The target is the bacterial phosphocarrier protein HPr.

Target sequence: MPEIIDSKHPEAVVTIRNRKGLHARASAQFVKCAERFKANVTVTRDGVSVGGTSIMGLMMLAAGPGVTLHMSAQGAEGPEAIEALVALVEAGFGEDMCEEI

Starting nanobody, numbered sequentially along the chain: QVQLVESGGGLVQPGGSLRLSCAASGFTISKYDITWVRQAPGKGPEWIATIEYDGDLEYADSTKGRFTISRDNAKNTLYLQMTSLKPEDTALYYCARFEEDSETGEPQEYRGPGTQVTVSS

The two are predicted to dock like this:
Amino acid sequence: MPEIIDSKHPEAVVTIRNRKGLHARASAQFVKCAERFKANVTVTRDGVSVGGTSIMGLMMLAAGPGVTLHMSAQGAEGPEAIEALVALVEAGFGEDMCEEI
Amino acid sequence: QVQLVESGGGLVQPGGSLRLSCAASGFTISKYDITWVRQAPGKGPEWIATIEYDGDLEYADSTKGRFTISRDNAKNTLYLQMTSLKPEDTALYYCARFEEDSETGEPQEYRGPGTQVTVSS
């Protein structure tokens, strides 16, 4: 496991914005984003934690609009992973109104 | 009252094909995202494919190109067409609907009992 010098708290709390929430496509986008970074991402809803690279785990959180998620990341690129994931989630996975086909 | 019932599993030789069905009752299947999941003995659940209410399709990389999800809205039934089956595809296959309970806000998983697929000579 890489040493995290300033890593005591690479974490954030975000709110789900897209109408469909953490459905299959959004979860896949989350995983795709998280996999870009050398970091182990953990996502927690109401005390239940799943891996940030598990589409199935993310879907099982069933996080709908307005739900808050805690995200943390461990690894060399933990802060970068968190920053990118915050941006993705707060932008509603680009799905505002579920217009994807 | 929401119910999902899978069928079509069985024993098949490597390279073979199967078509799984997931019959839904208590809700209109075309209004929800429905997912195929598989679980092999001693392993966690694995996402296979999702058909979204608007018809958009998503597939896992492990089965992409070999498995096709579809639905028949008139029959309220979801399908998984599997081809080029391998021993590694041996698992219990079930369909699931994941959503937040509108009253409690709690995660909800509606799934069927599953249908066993065994790929072996």

All structures and effects on binding described here are computed predictions, not laboratory measurements.

## Design 1: CDR2 and CDR3

Leu57Lys/Glu58Tyr/Glu99Asp/Glu100Arg improves the modelled interface over the starting nanobody and becomes the template. Tyr58 packs against HPr Arg25, which the glutamate only grazed. Arg100 gives up a salt bridge to HPr Arg45 and rests on HPr Ala62, despite the like charge nearby. Positions 57 and 99 make little or no contact. The new packing may outweigh the lost bridge, but no single mutation can be credited.

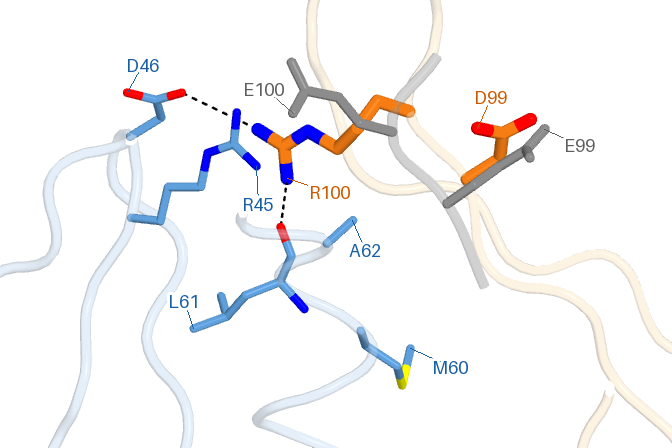
Glu100Arg and Glu99Asp near HPr Arg45 and Ala62, with old side chains gray, new ones orange and target residues blue. Only one of the repeated predictions is pictured each time, with dashes for its possible hydrogen bonds; some don't hold up in repeat predictions, and the text doesn't count them.

## Design 2: All three loops

Lys31Glu/Glu52Asp/Tyr58Glu/Arg100Val brings a large predicted loss. The shorter Asp52 keeps the salt bridge to HPr Lys20 but loses hydrogen bonds to HPr His23 and the Ala24 backbone. Glu58 and Val100 still pack against the target, and position 31 has no stable contact. The added negative charge may also contribute.

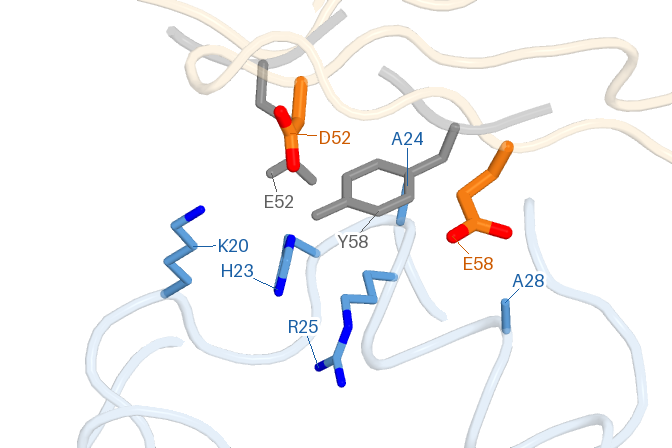
Glu52Asp and Tyr58Glu beside HPr Lys20, His23, Ala24 and Arg25.

## Design 3: Acids at 52 and 100

With Glu52Asp/Arg100Glu, the modelled interface deteriorates sharply. Glu100 restores the salt bridge to HPr Arg45, and binder Asp33 gains a hydrogen bond to the HPr Ala24 backbone. However, position 52 releases HPr Lys20 and His23, and binder Asp54 also loses that lysine. Pairing charges at HPr Arg45 is evidently not enough.

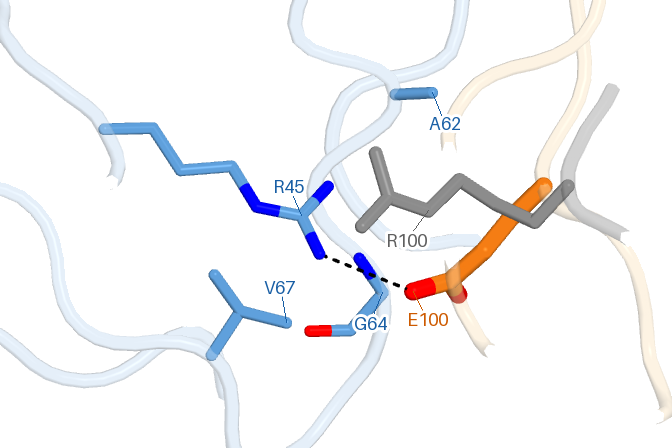
Arg100Glu with HPr Arg45, Ala62 and Gly64.

## Design 4: Serine at 109

Glu109Ser gives a predicted gain and joins the template. Both side chains only brush HPr Met60, but binder Pro45 now packs against HPr Met56 and binder Pro107 against HPr Leu61. Binder Arg100 also no longer crowds HPr Arg45. Removing a charge beside a hydrophobic patch may let the surrounding residues settle.

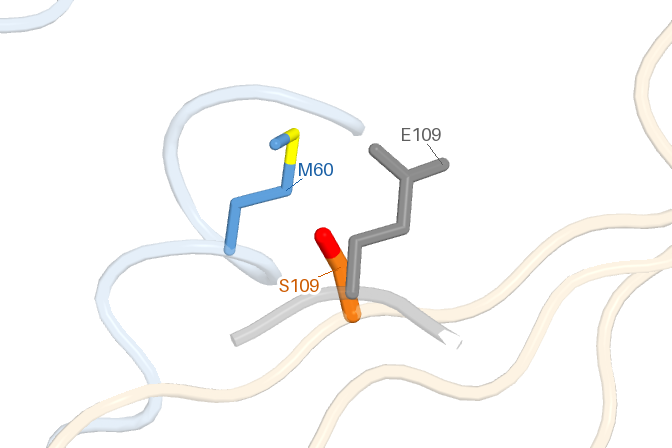
Glu109Ser next to HPr Met60.

## Design 5: Positions 50, 58, 99 and 109

Thr50Val/Tyr58Val/Asp99Gly/Ser109Glu produces a large predicted loss. Both valines keep their predecessors' partners, but in CDR3, Gly105 loses its backbone hydrogen bond to HPr Arg45 and Pro107 leaves HPr Leu61. This partly reverses Design 4, making Glu109 a plausible contributor.

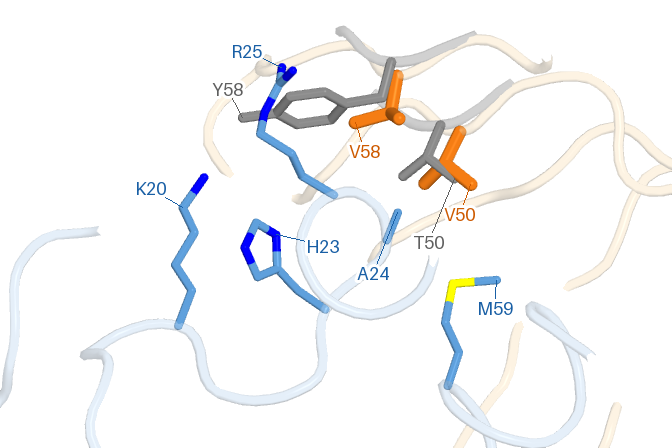
Tyr58Val and Thr50Val near HPr Ala24 and Arg25.

## Design 6: Positions 54 and 98 to 100

Asp54Trp/Phe98Leu/Asp99Met/Arg100Glu makes the modelled interface deteriorate severely. The nanobody cannot be placed reliably, so its new contacts are unknown. In the template, Asp54 pairs with HPr Lys20 and Phe98 lies against HPr Met56, Met59 and Met60. Flexible methionines mould well around aromatic rings, so losing this ring may be part of the cost.

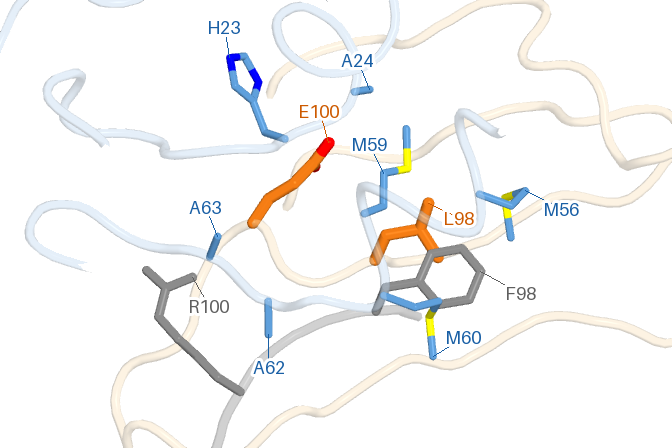
Phe98Leu and Arg100Glu with HPr Met56, Met59, Met60 and Ala62.

## Design 7: Glutamine at 53

Tyr53Gln leaves the modelled interface essentially unchanged, and the template keeps its tyrosine. Tyr53 hydrogen-bonds to HPr Arg19 and leans on HPr Lys20, whereas glutamine finds no lasting partner. Those contacts therefore seem to contribute little.

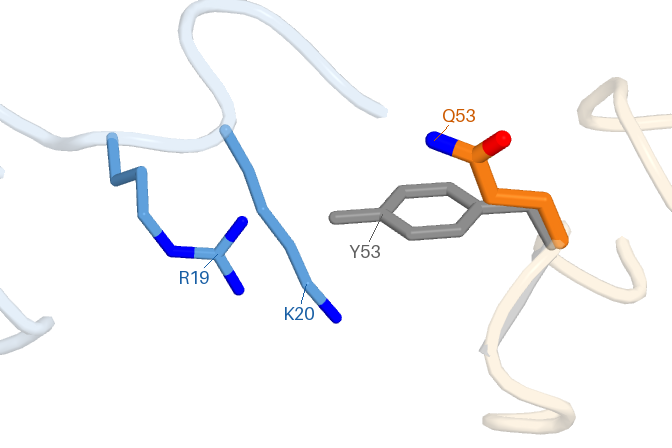
Tyr53Gln beside HPr Arg19 and Lys20.

## Design 8: Positions 50, 98, 100 and 109

For Thr50Trp/Phe98Ser/Arg100Leu/Ser109Met, the predicted loss is large. No trustworthy placement emerges. Serine probably cannot replace Phe98 against the HPr methionines, and tryptophan may be too bulky where Thr50 met HPr Ala24, but neither effect is isolated.

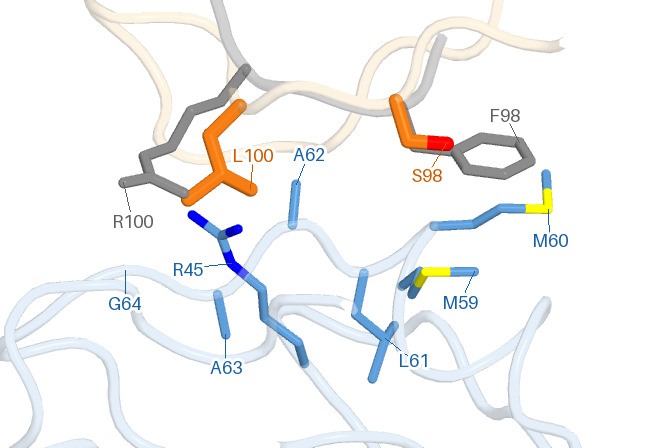
Arg100Leu and Phe98Ser, overlaid on the template's pose, near HPr Met59, Met60 and Gly64.

## Design 9: Neighbours in CDR2

Glu52Asp/Tyr53Gln improves the modelled interface greatly, and both mutations enter the template. Position 52 gives up its bonds to HPr Lys20, His23 and Ala24, and both new side chains merely skim the target. Instead, binder Asp33 packs against HPr Ala24 and hydrogen-bonds to its backbone, while binder Tyr58 reaches HPr Ala28.

Since Tyr53Gln alone is neutral, Asp52 appears decisive in this setting, perhaps by letting the HPr helix sit closer. Its benefit seems conditional, because Designs 2 and 3 also carry it, though without Gln53, Arg100 or Ser109.

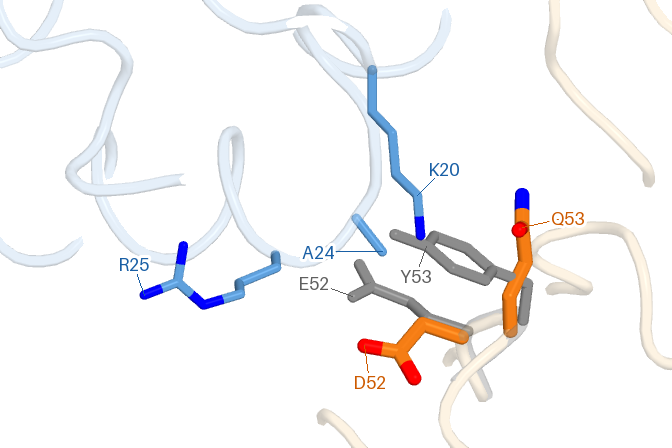
Glu52Asp and Tyr53Gln with HPr Lys20, Ala24 and Arg25.

## Design 10: Positions 53 and 98

Gln53Trp/Phe98Val results in a large predicted loss. Trp53 makes no stable contact, and Val98 retains HPr Met59 and Met60 but misses Met56. Binder Arg100 and Gly105 also lose hydrogen bonds to the target. As position 53 tolerated change earlier, the smaller side chain at 98 is the likelier cause.

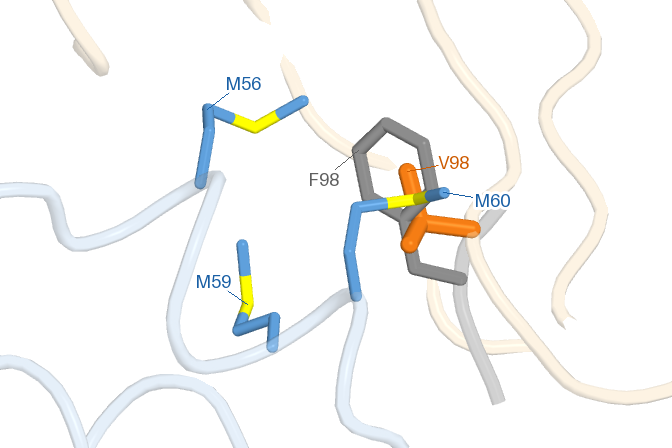
Phe98Val against HPr Met56, Met59 and Met60.

## Design 11: Lysine at 99

With Asp99Lys alone, the modelled interface deteriorates sharply. Either residue only grazes HPr Ala62, yet the nanobody shifts, separating its Asp33 from HPr Ala24 and its Tyr58 from HPr Ala28. Direct contacts at 99 do not explain this; the charge reversal may alter how CDR3 is held.

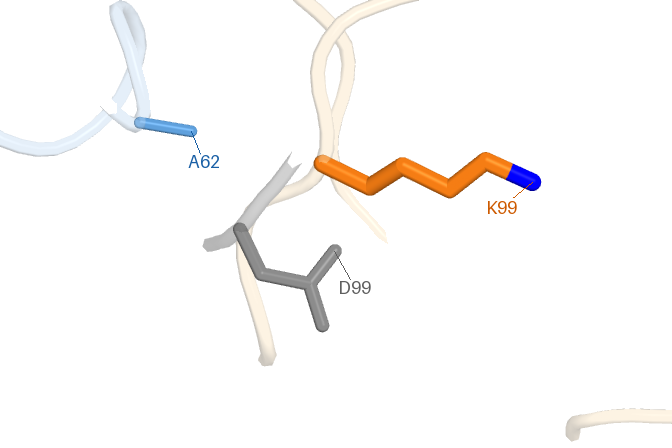
Asp99Lys near HPr Ala62.

## Design 12: Positions 35 and 52

Thr35Asn/Asp52Glu gives a predicted loss. Position 35 stays at the fringe of HPr Met59. Glu52 recovers its bonds to HPr Lys20, His23 and Ala24, while binder Asp33 loses HPr Ala24 and binder Tyr58 loses HPr Ala28. This mirrors Design 9 and suggests that the helix contacts are worth more than the glutamate's, although Asn35 may contribute.

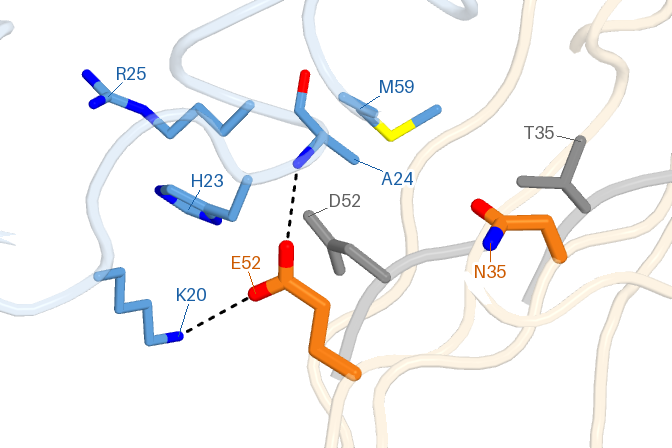
Asp52Glu and Thr35Asn with HPr Lys20, His23, Ala24 and Met59.

## Design 13: Positions 105 and 107

Under Gly105Asp/Pro107Met, the modelled interface deteriorates greatly. Asp105 replaces a backbone hydrogen bond to HPr Arg45 with a salt bridge, but approaches the like-charged HPr Asp46. Met107 keeps HPr Leu61 and Ala62 but not Arg45, and the helix contacts gained in Design 9 disappear. Glycine and proline may set a loop shape that these replacements cannot hold.

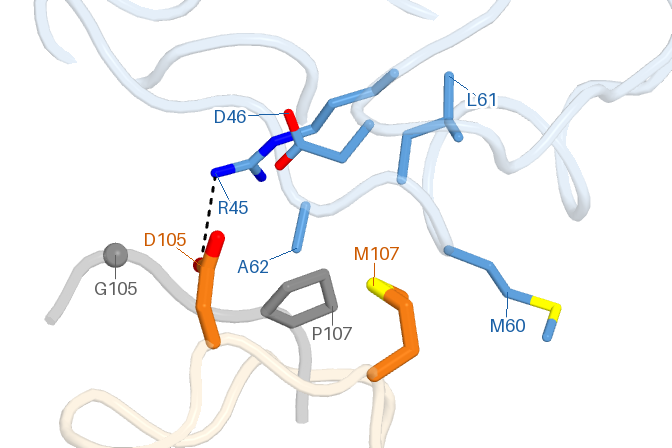
Pro107Met and Gly105Asp near HPr Arg45, Asp46 and Leu61.

## Design 14: Positions 58 and 100

Tyr58Trp/Arg100Leu incurs a heavy predicted loss. The resulting complex is too uncertain to read. In the template, Tyr58 spans HPr Ala24, Arg25 and Ala28, while Arg100 lies along HPr Ala62 to Gly64 and hydrogen-bonds to the HPr Lys20 backbone. A leucine side chain offers no hydrogen bond, and tryptophan may fit the helix poorly.

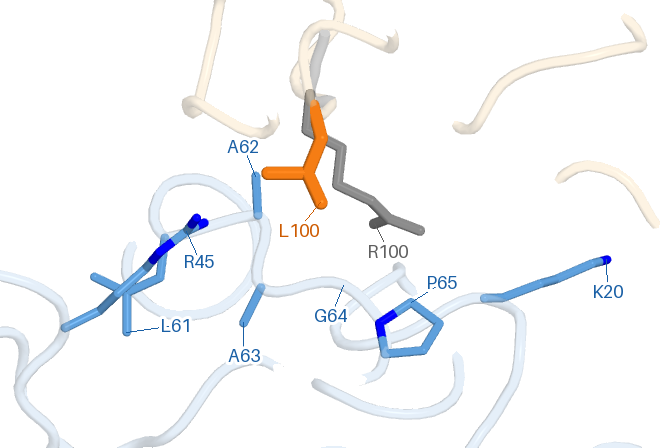
Arg100Leu, overlaid on the template's pose, with HPr Lys20, Ala62, Ala63 and Gly64.

## Design 15: Positions 52 and 58

Asp52Ala/Tyr58Glu leads to a large predicted loss. Ala52, like the aspartate, hardly meets the target. Glu58 forms a salt bridge with HPr Arg25 but abandons HPr Ala24 and Ala28. An exposed ion pair probably cannot repay the lost aromatic packing, though the two mutations are not separated.

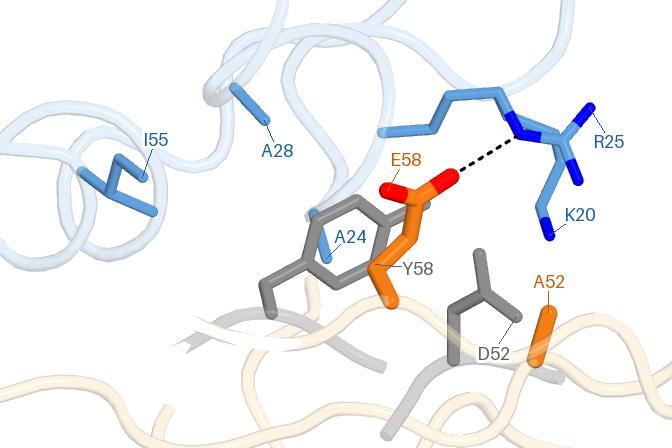
Tyr58Glu and Asp52Ala beside HPr Lys20, Ala24, Arg25 and Ala28.

## Design 16: Positions 33 and 98

After Asp33Ser/Phe98Glu, the modelled interface deteriorates severely. Ser33 no longer holds HPr Ala24, and Glu98 loses HPr Met60 while placing a charge against HPr Met56 and Met59, which is probably costly. The nanobody shifts, and its Trp47 and Tyr58 lose some of their packing partners.

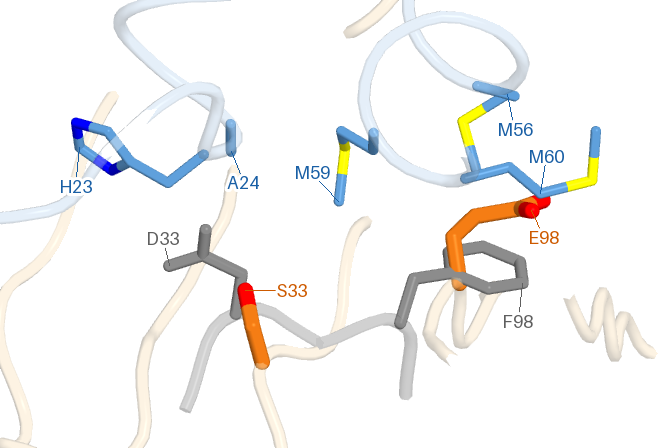
Phe98Glu and Asp33Ser with HPr Ala24, Met56, Met59 and Met60.

## What the predictions favor

The best design overall is Design 9, a large predicted gain over the start with a confidently modelled interface. It carries Glu52Asp/Tyr53Gln/Leu57Lys/Glu58Tyr/Glu99Asp/Glu100Arg/Glu109Ser.

Final sequence: QVQLVESGGGLVQPGGSLRLSCAASGFTISKYDITWVRQAPGKGPEWIATIDQDGDKYYADSTKGRFTISRDNAKNTLYLQMTSLKPEDTALYYCARFDRDSETGEPQSYRGPGTQVTVSS

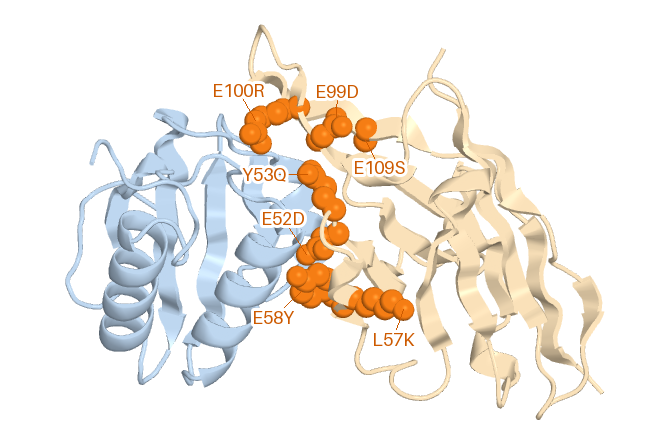
The final complex, with HPr pale blue, the nanobody pale orange and side chains that differ from the start as orange spheres.

The predictions favor a hydrophobic centre, with aromatic Phe98 covering HPr Met56, Met59 and Met60, supported by framework Val37, Pro45 and Trp47. On the HPr helix bearing Ala24 and Ala28, they favor the binder's flat Tyr58 ring and a hydrogen bond from its Asp33, apparently helped by the short Asp52 alongside Gln53. In CDR3, they favor the long, polar Arg100 along HPr Ala62 to Gly64, with Gly105 and Pro107 meeting HPr Arg45. Despite scant contact, aspartate is preferred to lysine at binder position 99, and neutral serine to glutamate at 109.

The predictions argue against shrinking or charging binder position 98, although that evidence comes from combined mutations. They also discourage trading fit for salt bridges to HPr Lys20, Arg25 or Arg45, since designs that gain these pairs while giving up other contacts repeatedly show a predicted loss.